User: How does a small binder grip a surface that mixes charged side chains with greasy patches? The target is a methyltransferase from Methylocystis.

Target sequence: MERLVVWRELIGRYARPGARALDAGCGSGVLSFVAAQHVRSVLAFDASPEMIRIAREKQARSGGIENVSFREMRMENLQALDGESFSLVMSSSVLEYLDDFWGAIDALSSLMAPDGALIFSVPNVQSLYRRFERTIFDMTGRPRYLAFVKFCFNHTEIAEGLKARGLTPVDVRYYAAAPLLSGPARAVGRAEYADNLIAYVCRKS

Starting binder: DEFYFEDDRRFRRGPYYFEIVPDPYYRGLVTVYVYDRRRRLIDAYRVPYDEAYFGNDLRLFARYVWNNYFAEEYG

In silico complex, binder last:
């Protein structure tokens, strides 16, 4: 899979060694541990106490990753971090399930240092696989998880929304191969038609 | 390695066991729990759950989850 490859590359490129990172919606901590290799410290949070317990157990087994702090917290409660500043803010595969995507972007942006980077992922709503999936859902109500996905913005709408908020995309990556389609699409440089996920890297304008 | 399926929510590959559970915090997702050979819980991932695509074909779901979430760390 390409998810960890893409995120490891982006974190390595945009992290600053002497600064702090935030992992918003960290799950079991996979990306938090990657970021920990590149920054002074990582604050990571997730709404699930079970994910936090697993992340802490993984940390204990690591034998050397001491600069990550895991906290149980919901994305909707980011105001608890008011006044803090992070050179790297990350949110992978979480924002599309929130009621207020742009409100979450605003809150995360408020936690960015002036020269910091925000890395977040969204579904690629323009992929042929997701367009087929959406069409089936509109006809049948299936797959049921799409009833809970609030995210509906295409690349142009995302870019415009970010610009309106003083955020400039400086890197965009497509990943998470679709069966049968991503190989051919990537071979001709058209991953945007097949890959299921997009990562954006943003800086403050 | 090959997938070995215990039932409609549990499978094994290599020394690892996987259990699929509805996610209590993000509706529309499942949590895939990873257990080691001794059945100790060692990891978890949130994954989109597609009843129409995966609900009757655990092999397709297991391949998707493995390729997109687990192969680099556990492969």
């Amino acid at each position: 899979m390409e998810r960890l490859v893409v995120w490891r590359e982006l974190i390595g490129r945009y992290a600053r060694p002497g600064a702090r990172a935030l992992d918003a919606g960290c799950g079991s901590g996979v990306l938090s541990f990657v970021a920990a290799q590149h920054v002074r410290s990582v604050l990571a949070f997730d709404a699930s106490p079970e994910m936090i317990r697993i992340a802490r157990e993984k940390q204990a087994r690591s034998g050397g990753i001491e600069n990550v702090s895991f906290r149980e917290m919901r994305m909707e409660n980011l105001q608890a971090l008011d006044g803090e500043s992070f050179s790297l803010v990350m949110s992978s595969s979480v924002l599309e399930y929130l009621d207020d995507f742009w409100g979450a972007i605003d809150a995360l942006s408020s936690l960015m240092a002036p020269d910091g980077a925000l890395i977040f992922s969204v579904p690629n709503v323009q992929s042929l696989y997701r367009r087929f999936e959406r069409t089936i859902f509109d006809m049948t109500g299936r797959p049921r998880y799409l009833a809970f996905v609030k995210f509906c913005f295409n690349h142009t709408e995302i870019a415009e929304g970010l610009k309106a908020r003083g955020l400039t995309p400086v890197d965009v990556r497509y990943y998470a191969a679709a069966p049968l389609l991503s190989g051919p699409a990537r071979a001709v440089g058209r991953a945007e038609y097949a890959d299921n996920l997009i990562a954006y890297v943003c800086r403050k304008s | 390695d090959e997938f070995y399926f215990e039932d409609d929510r549990r499978f094994r590959r290599g020394p690892y066991y996987f259990e699929i559970v509805p996610d209590p915090y993000y509706r529309g997702l499942v949590t895939v729990y990873v257990y080691d050979r001794r059945r100790r819980l060692i990891d978890a991932y949130r994954v989109p759950y597609d009843e129409a695509y995966f609900g009757n074909d655990l092999r397709l779901f297991a391949r998707y989850v493995w390729n997109n979430y687990f192969a680099e760390e556990y492969g």

Advisor: It has to cover nonpolar groups without stranding a charge or hydrogen-bonding group away from water. All structures and outcomes here are model predictions, untested by experiment.

User: What does E to Y at binder position 51 do?

Advisor: Predicted binding is essentially unchanged. The loop glutamate only grazes the target's R142, P143 and R144, and tyrosine just brushes P143. The starting design remains the baseline.

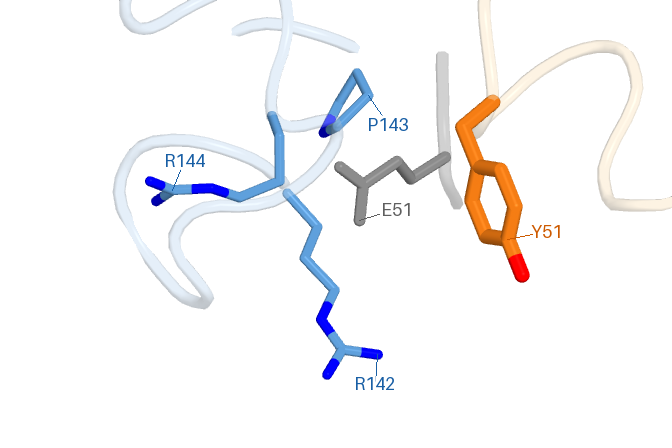
E to Y at 51 near R142, P143 and R144, with the old side chain gray, the new orange and target residues blue. Throughout, dashed lines are the polar contacts of just the one model drawn; a bond that most other predictions lack is treated as absent in the text.

User: And that swap together with L to A at position 29?

Advisor: The pair is predicted to strengthen binding greatly and becomes the baseline. Strand residue 29 still touches the target's Y97, but Y51 now hydrogen-bonds to target R130 and lies against N196. Binder Y26, F54 and Y64 also gain contacts. Since Y51 alone changes little, the smaller alanine may let the binder settle differently.

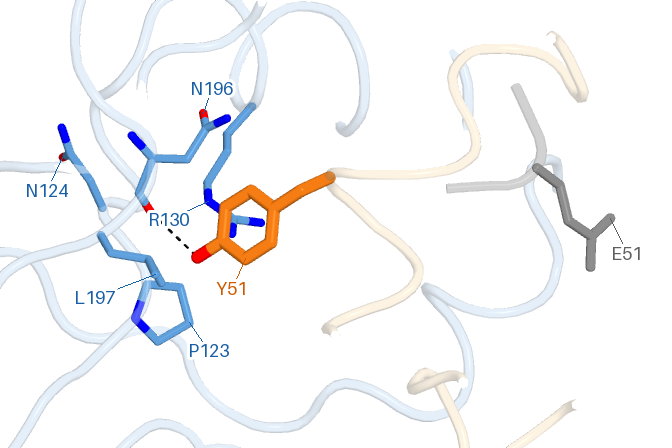
E to Y at 51, old binder overlaid on the new pose, near target R130 and N196.

User: T to V at position 31?

Advisor: The swap is predicted to be harmless, but is not kept. Valine meets the target's M51, which threonine hardly reaches from this strand, without a clear benefit.

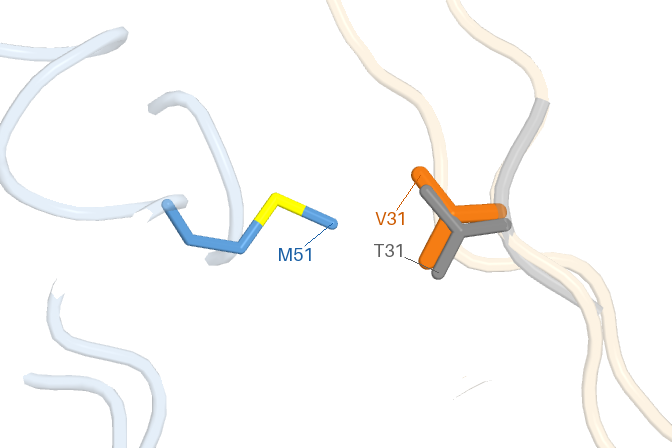
T to V at 31 beside target M51.

User: V to F at position 65?

Advisor: This variant is more likely to bind, by the model, and is the new baseline. Neither helix residue steadily touches the target, so the effect is presumably indirect. Binder A52 gains backbone hydrogen bonds to target Y129 and E133, and Y51 meets target Y145, while a few other contacts go.

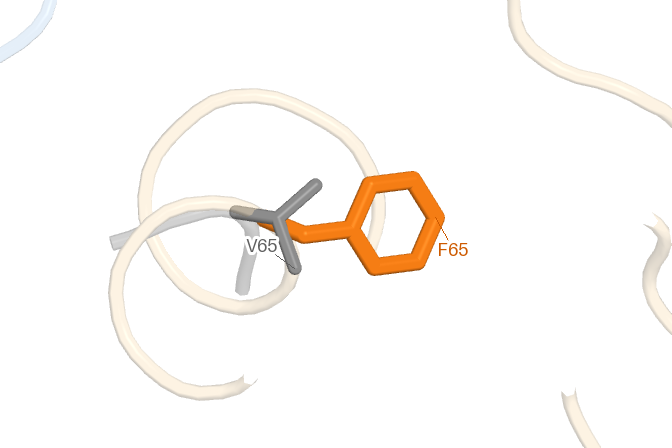
V to F at 65, with no target residue close enough to draw.

User: What about Y to W at 25, R to Y at 46, P to E at 48 and F to Y at 54?

Advisor: The predicted effect is strongly negative. Binder W25 keeps the same partners and Y54 reaches target P179. On the strand, however, Y46 trades a salt bridge with the target's D46 for a hydrogen bond and packing, and E48 sits near the like-charged target E96. Either could contribute.

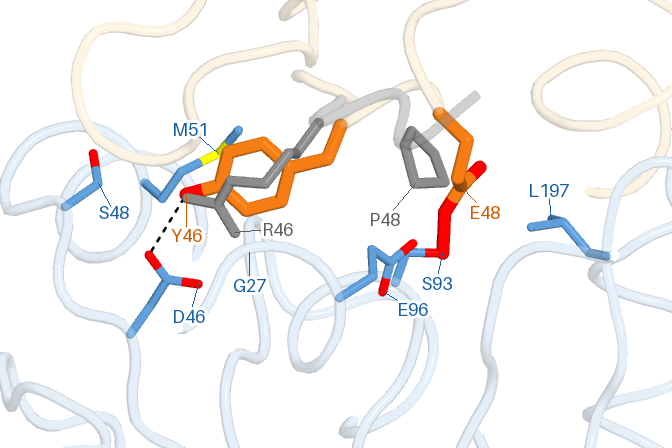
R to Y at 46 and P to E at 48, near target D46, S93 and E96.

User: R to Y at 46 with A to L at 52?

Advisor: Together they are predicted to weaken binding sharply. The bridge to target D46 goes again, and L52 loses alanine's packing and backbone hydrogen bonds with target Y129, E133 and Y145. Leucine may be too bulky for this loop, though neither swap is isolated.

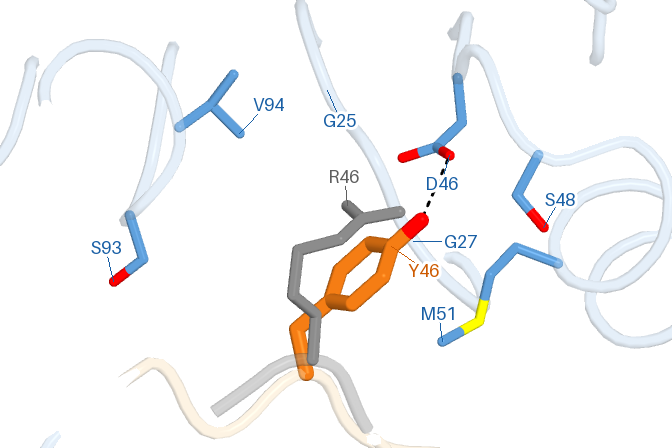
R to Y at 46 near target G27, D46 and M51.

User: Y to K at 33, I to Q at 42, R to K at 46 and E to V at 73?

Advisor: This set is predicted to be very harmful. Binder K33 gains a salt bridge with target E50, but Q42 loses a backbone hydrogen bond to target R61, and V73 cannot pair with target K58. Despite its charge, K46 leaves target D46 for the backbone of S93.

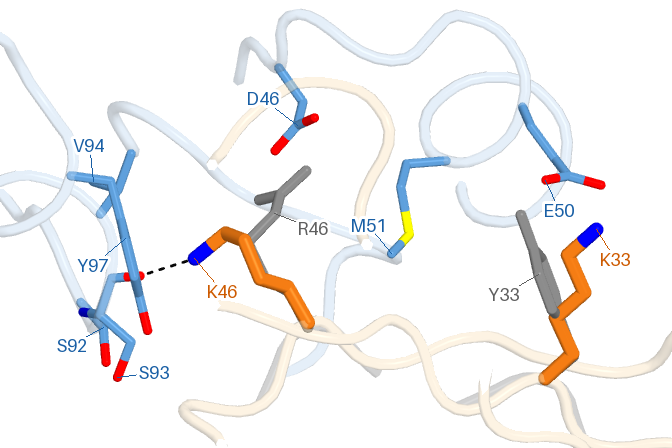
R to K at 46 and Y to K at 33, near target D46, E50 and S93.

User: Y to R at position 26?

Advisor: Binding is predicted to weaken. The loop tyrosine rests on the target's V94 and Y97, whereas arginine keeps only Y97. A ring probably covers this nonpolar patch better than a flexible, charged chain.

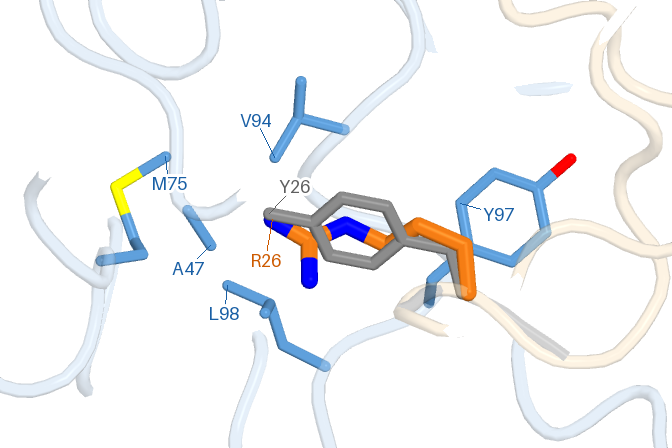
Y to R at 26 beside target V94 and Y97.

User: E to Q at position 72?

Advisor: The predicted effect is neutral, so the baseline stays. Glutamine removes a like-charge pairing with the target's E2, but this helix position also loses its hydrogen bond to the backbone of target L4. The two may offset each other.

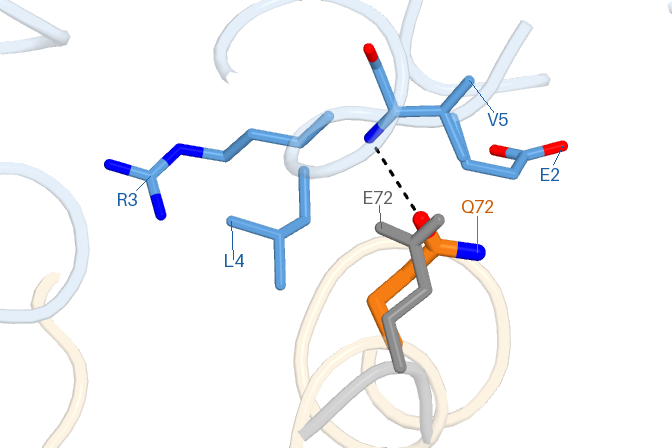
E to Q at 72 beside target E2 and L4.

User: Y to K at 26, I to L at 42, Y to R at 45 and A to G at 52?

Advisor: By the model, this variant is far less likely to bind. Binder L42 keeps its backbone bond, but K26 leaves the target's V94 and Y97, and R45 approaches the like-charged target K58. G52 loses alanine's hydrogen bonds and snug fit, perhaps because glycine loosens the loop.

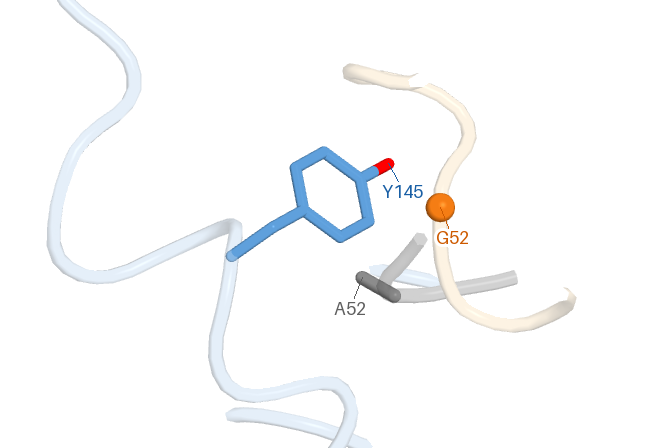
A to G at 52, old binder overlaid on the new pose, near target Y145.

User: A to R at 44, V to Y at 47, Y to L at 53 and E to M at 72?

Advisor: The combination is predicted to weaken binding greatly. Binder R44 pairs with target E50 but nears target R53, and binder Y33 loses E50. L53 moves from the target's Y129 and P179 toward E133, P143 and Y145. Y47 only skims target Y97, and M72 lies on target L4 and V5. No single swap can be blamed.

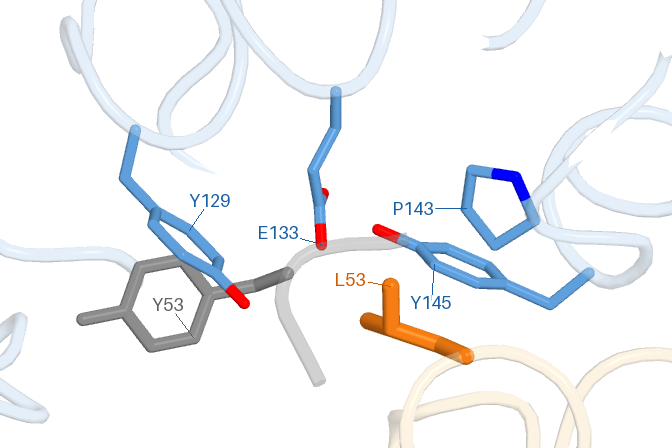
Y to L at 53, old binder overlaid on the new pose, near target Y129, E133, P143 and Y145.

User: L to V at position 60?

Advisor: Predicted binding holds about level, and the swap is not kept. The shorter valine hardly reaches the target's P179, suggesting that this helix contact matters little.

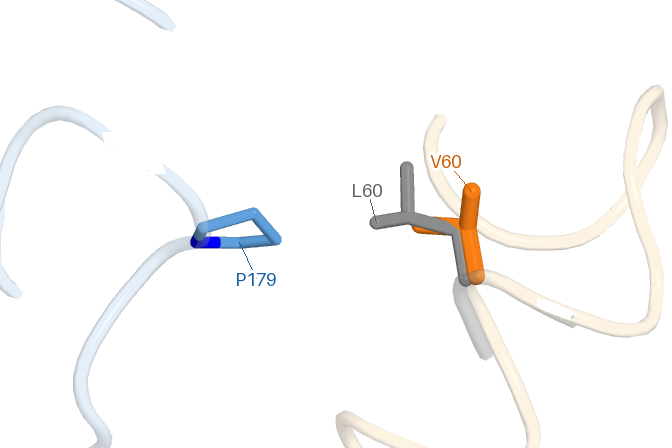
L to V at 60 beside target P179.

User: E to D at 2, T to V at 31, Y to V at 53 and E to Q at 72?

Advisor: The set is predicted to be helpful and becomes the baseline. Binder D2, like the glutamate, makes no steady contact. V31 meets target M51, and Q72 removes the repulsion with target E2, though each is neutral alone. V53 keeps target Y129 and P179 with fewer contacts than tyrosine, while binder A52 gains target R130. The contacts do not clearly explain the gain.

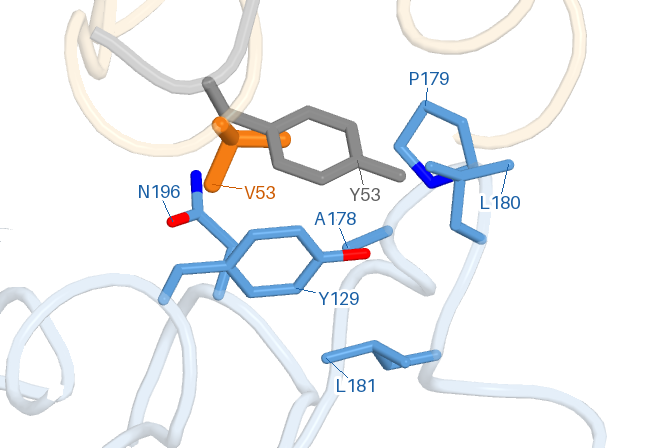
Y to V at 53 near target Y129 and P179.

User: Y to L at position 64?

Advisor: The predicted effect is negative. From the helix, tyrosine lies against the target's A176, A177 and N196 and hydrogen-bonds to N196. Leucine touches P179 instead, probably lacking both the reach and the hydroxyl this spot suits.

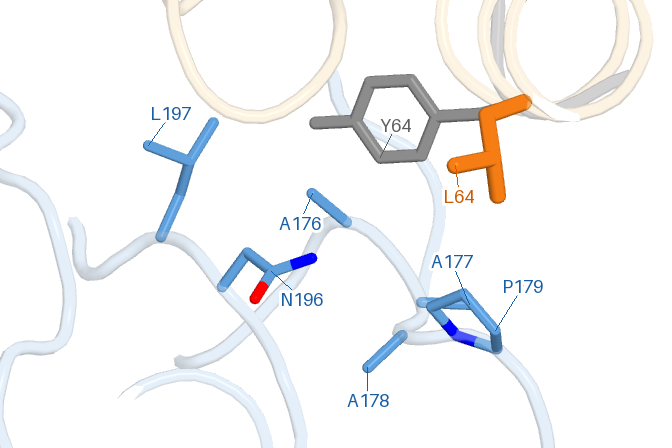
Y to L at 64 near target A176, A177, P179 and N196.

User: Y to N at 26, A to V at 29, F to L at 54 and E to L at 73?

Advisor: This variant is predicted to be very harmful, and the binder shifts position. Its N26 scarcely reaches target Y97, and L73 gains target L4 but loses the salt bridge to K58. V29 still touches target Y97, and residue 54 makes no steady contact either way. The causes cannot be separated.

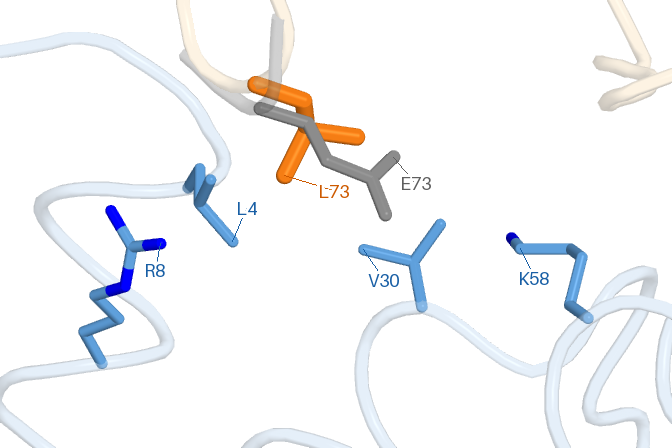
E to L at 73 near target L4, R8, V30 and K58.

User: Which design comes out best, and what does this target want?

Advisor: The best carries D2, A29, V31, Y51, V53, F65 and Q72, and is predicted to bind far better than the start.

Final binder: DDFYFEDDRRFRRGPYYFEIVPDPYYRGAVVVYVYDRRRRLIDAYRVPYDYAVFGNDLRLFARYFWNNYFAQEYG

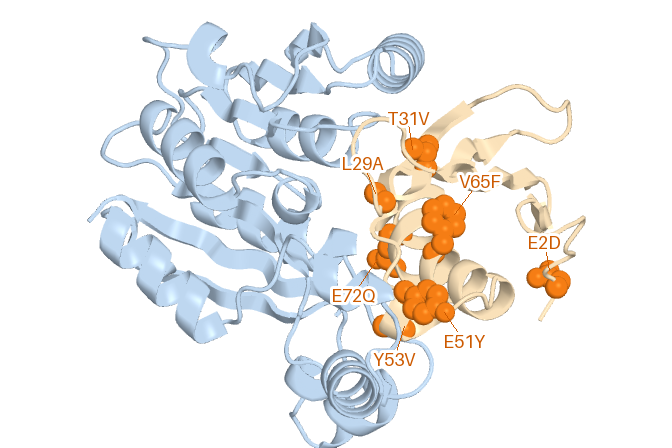
The final complex, target pale blue and binder pale orange, with changed side chains as orange spheres.

Advisor: The predictions favor tyrosine at binder position 26, over the target's V94 and Y97, and at 64, against A176 and N196. They also favor a small residue at 29 combined with Y51, and phenylalanine at 65, away from the interface. Binder residues 42 to 44 supply hydrogen bonds to target R61 and S28.

With less certainty, since the evidence comes from combined swaps, they favor binder R46 paired with target D46, E73 paired with target K58, and alanine at 52 against target Y129 and E133. Positions 31, 60 and 72 tolerate conservative swaps. The changes to avoid are losing the rings at 26 or 64 and, probably, breaking those salt bridges, resizing residue 52 or adding a charge beside a like one.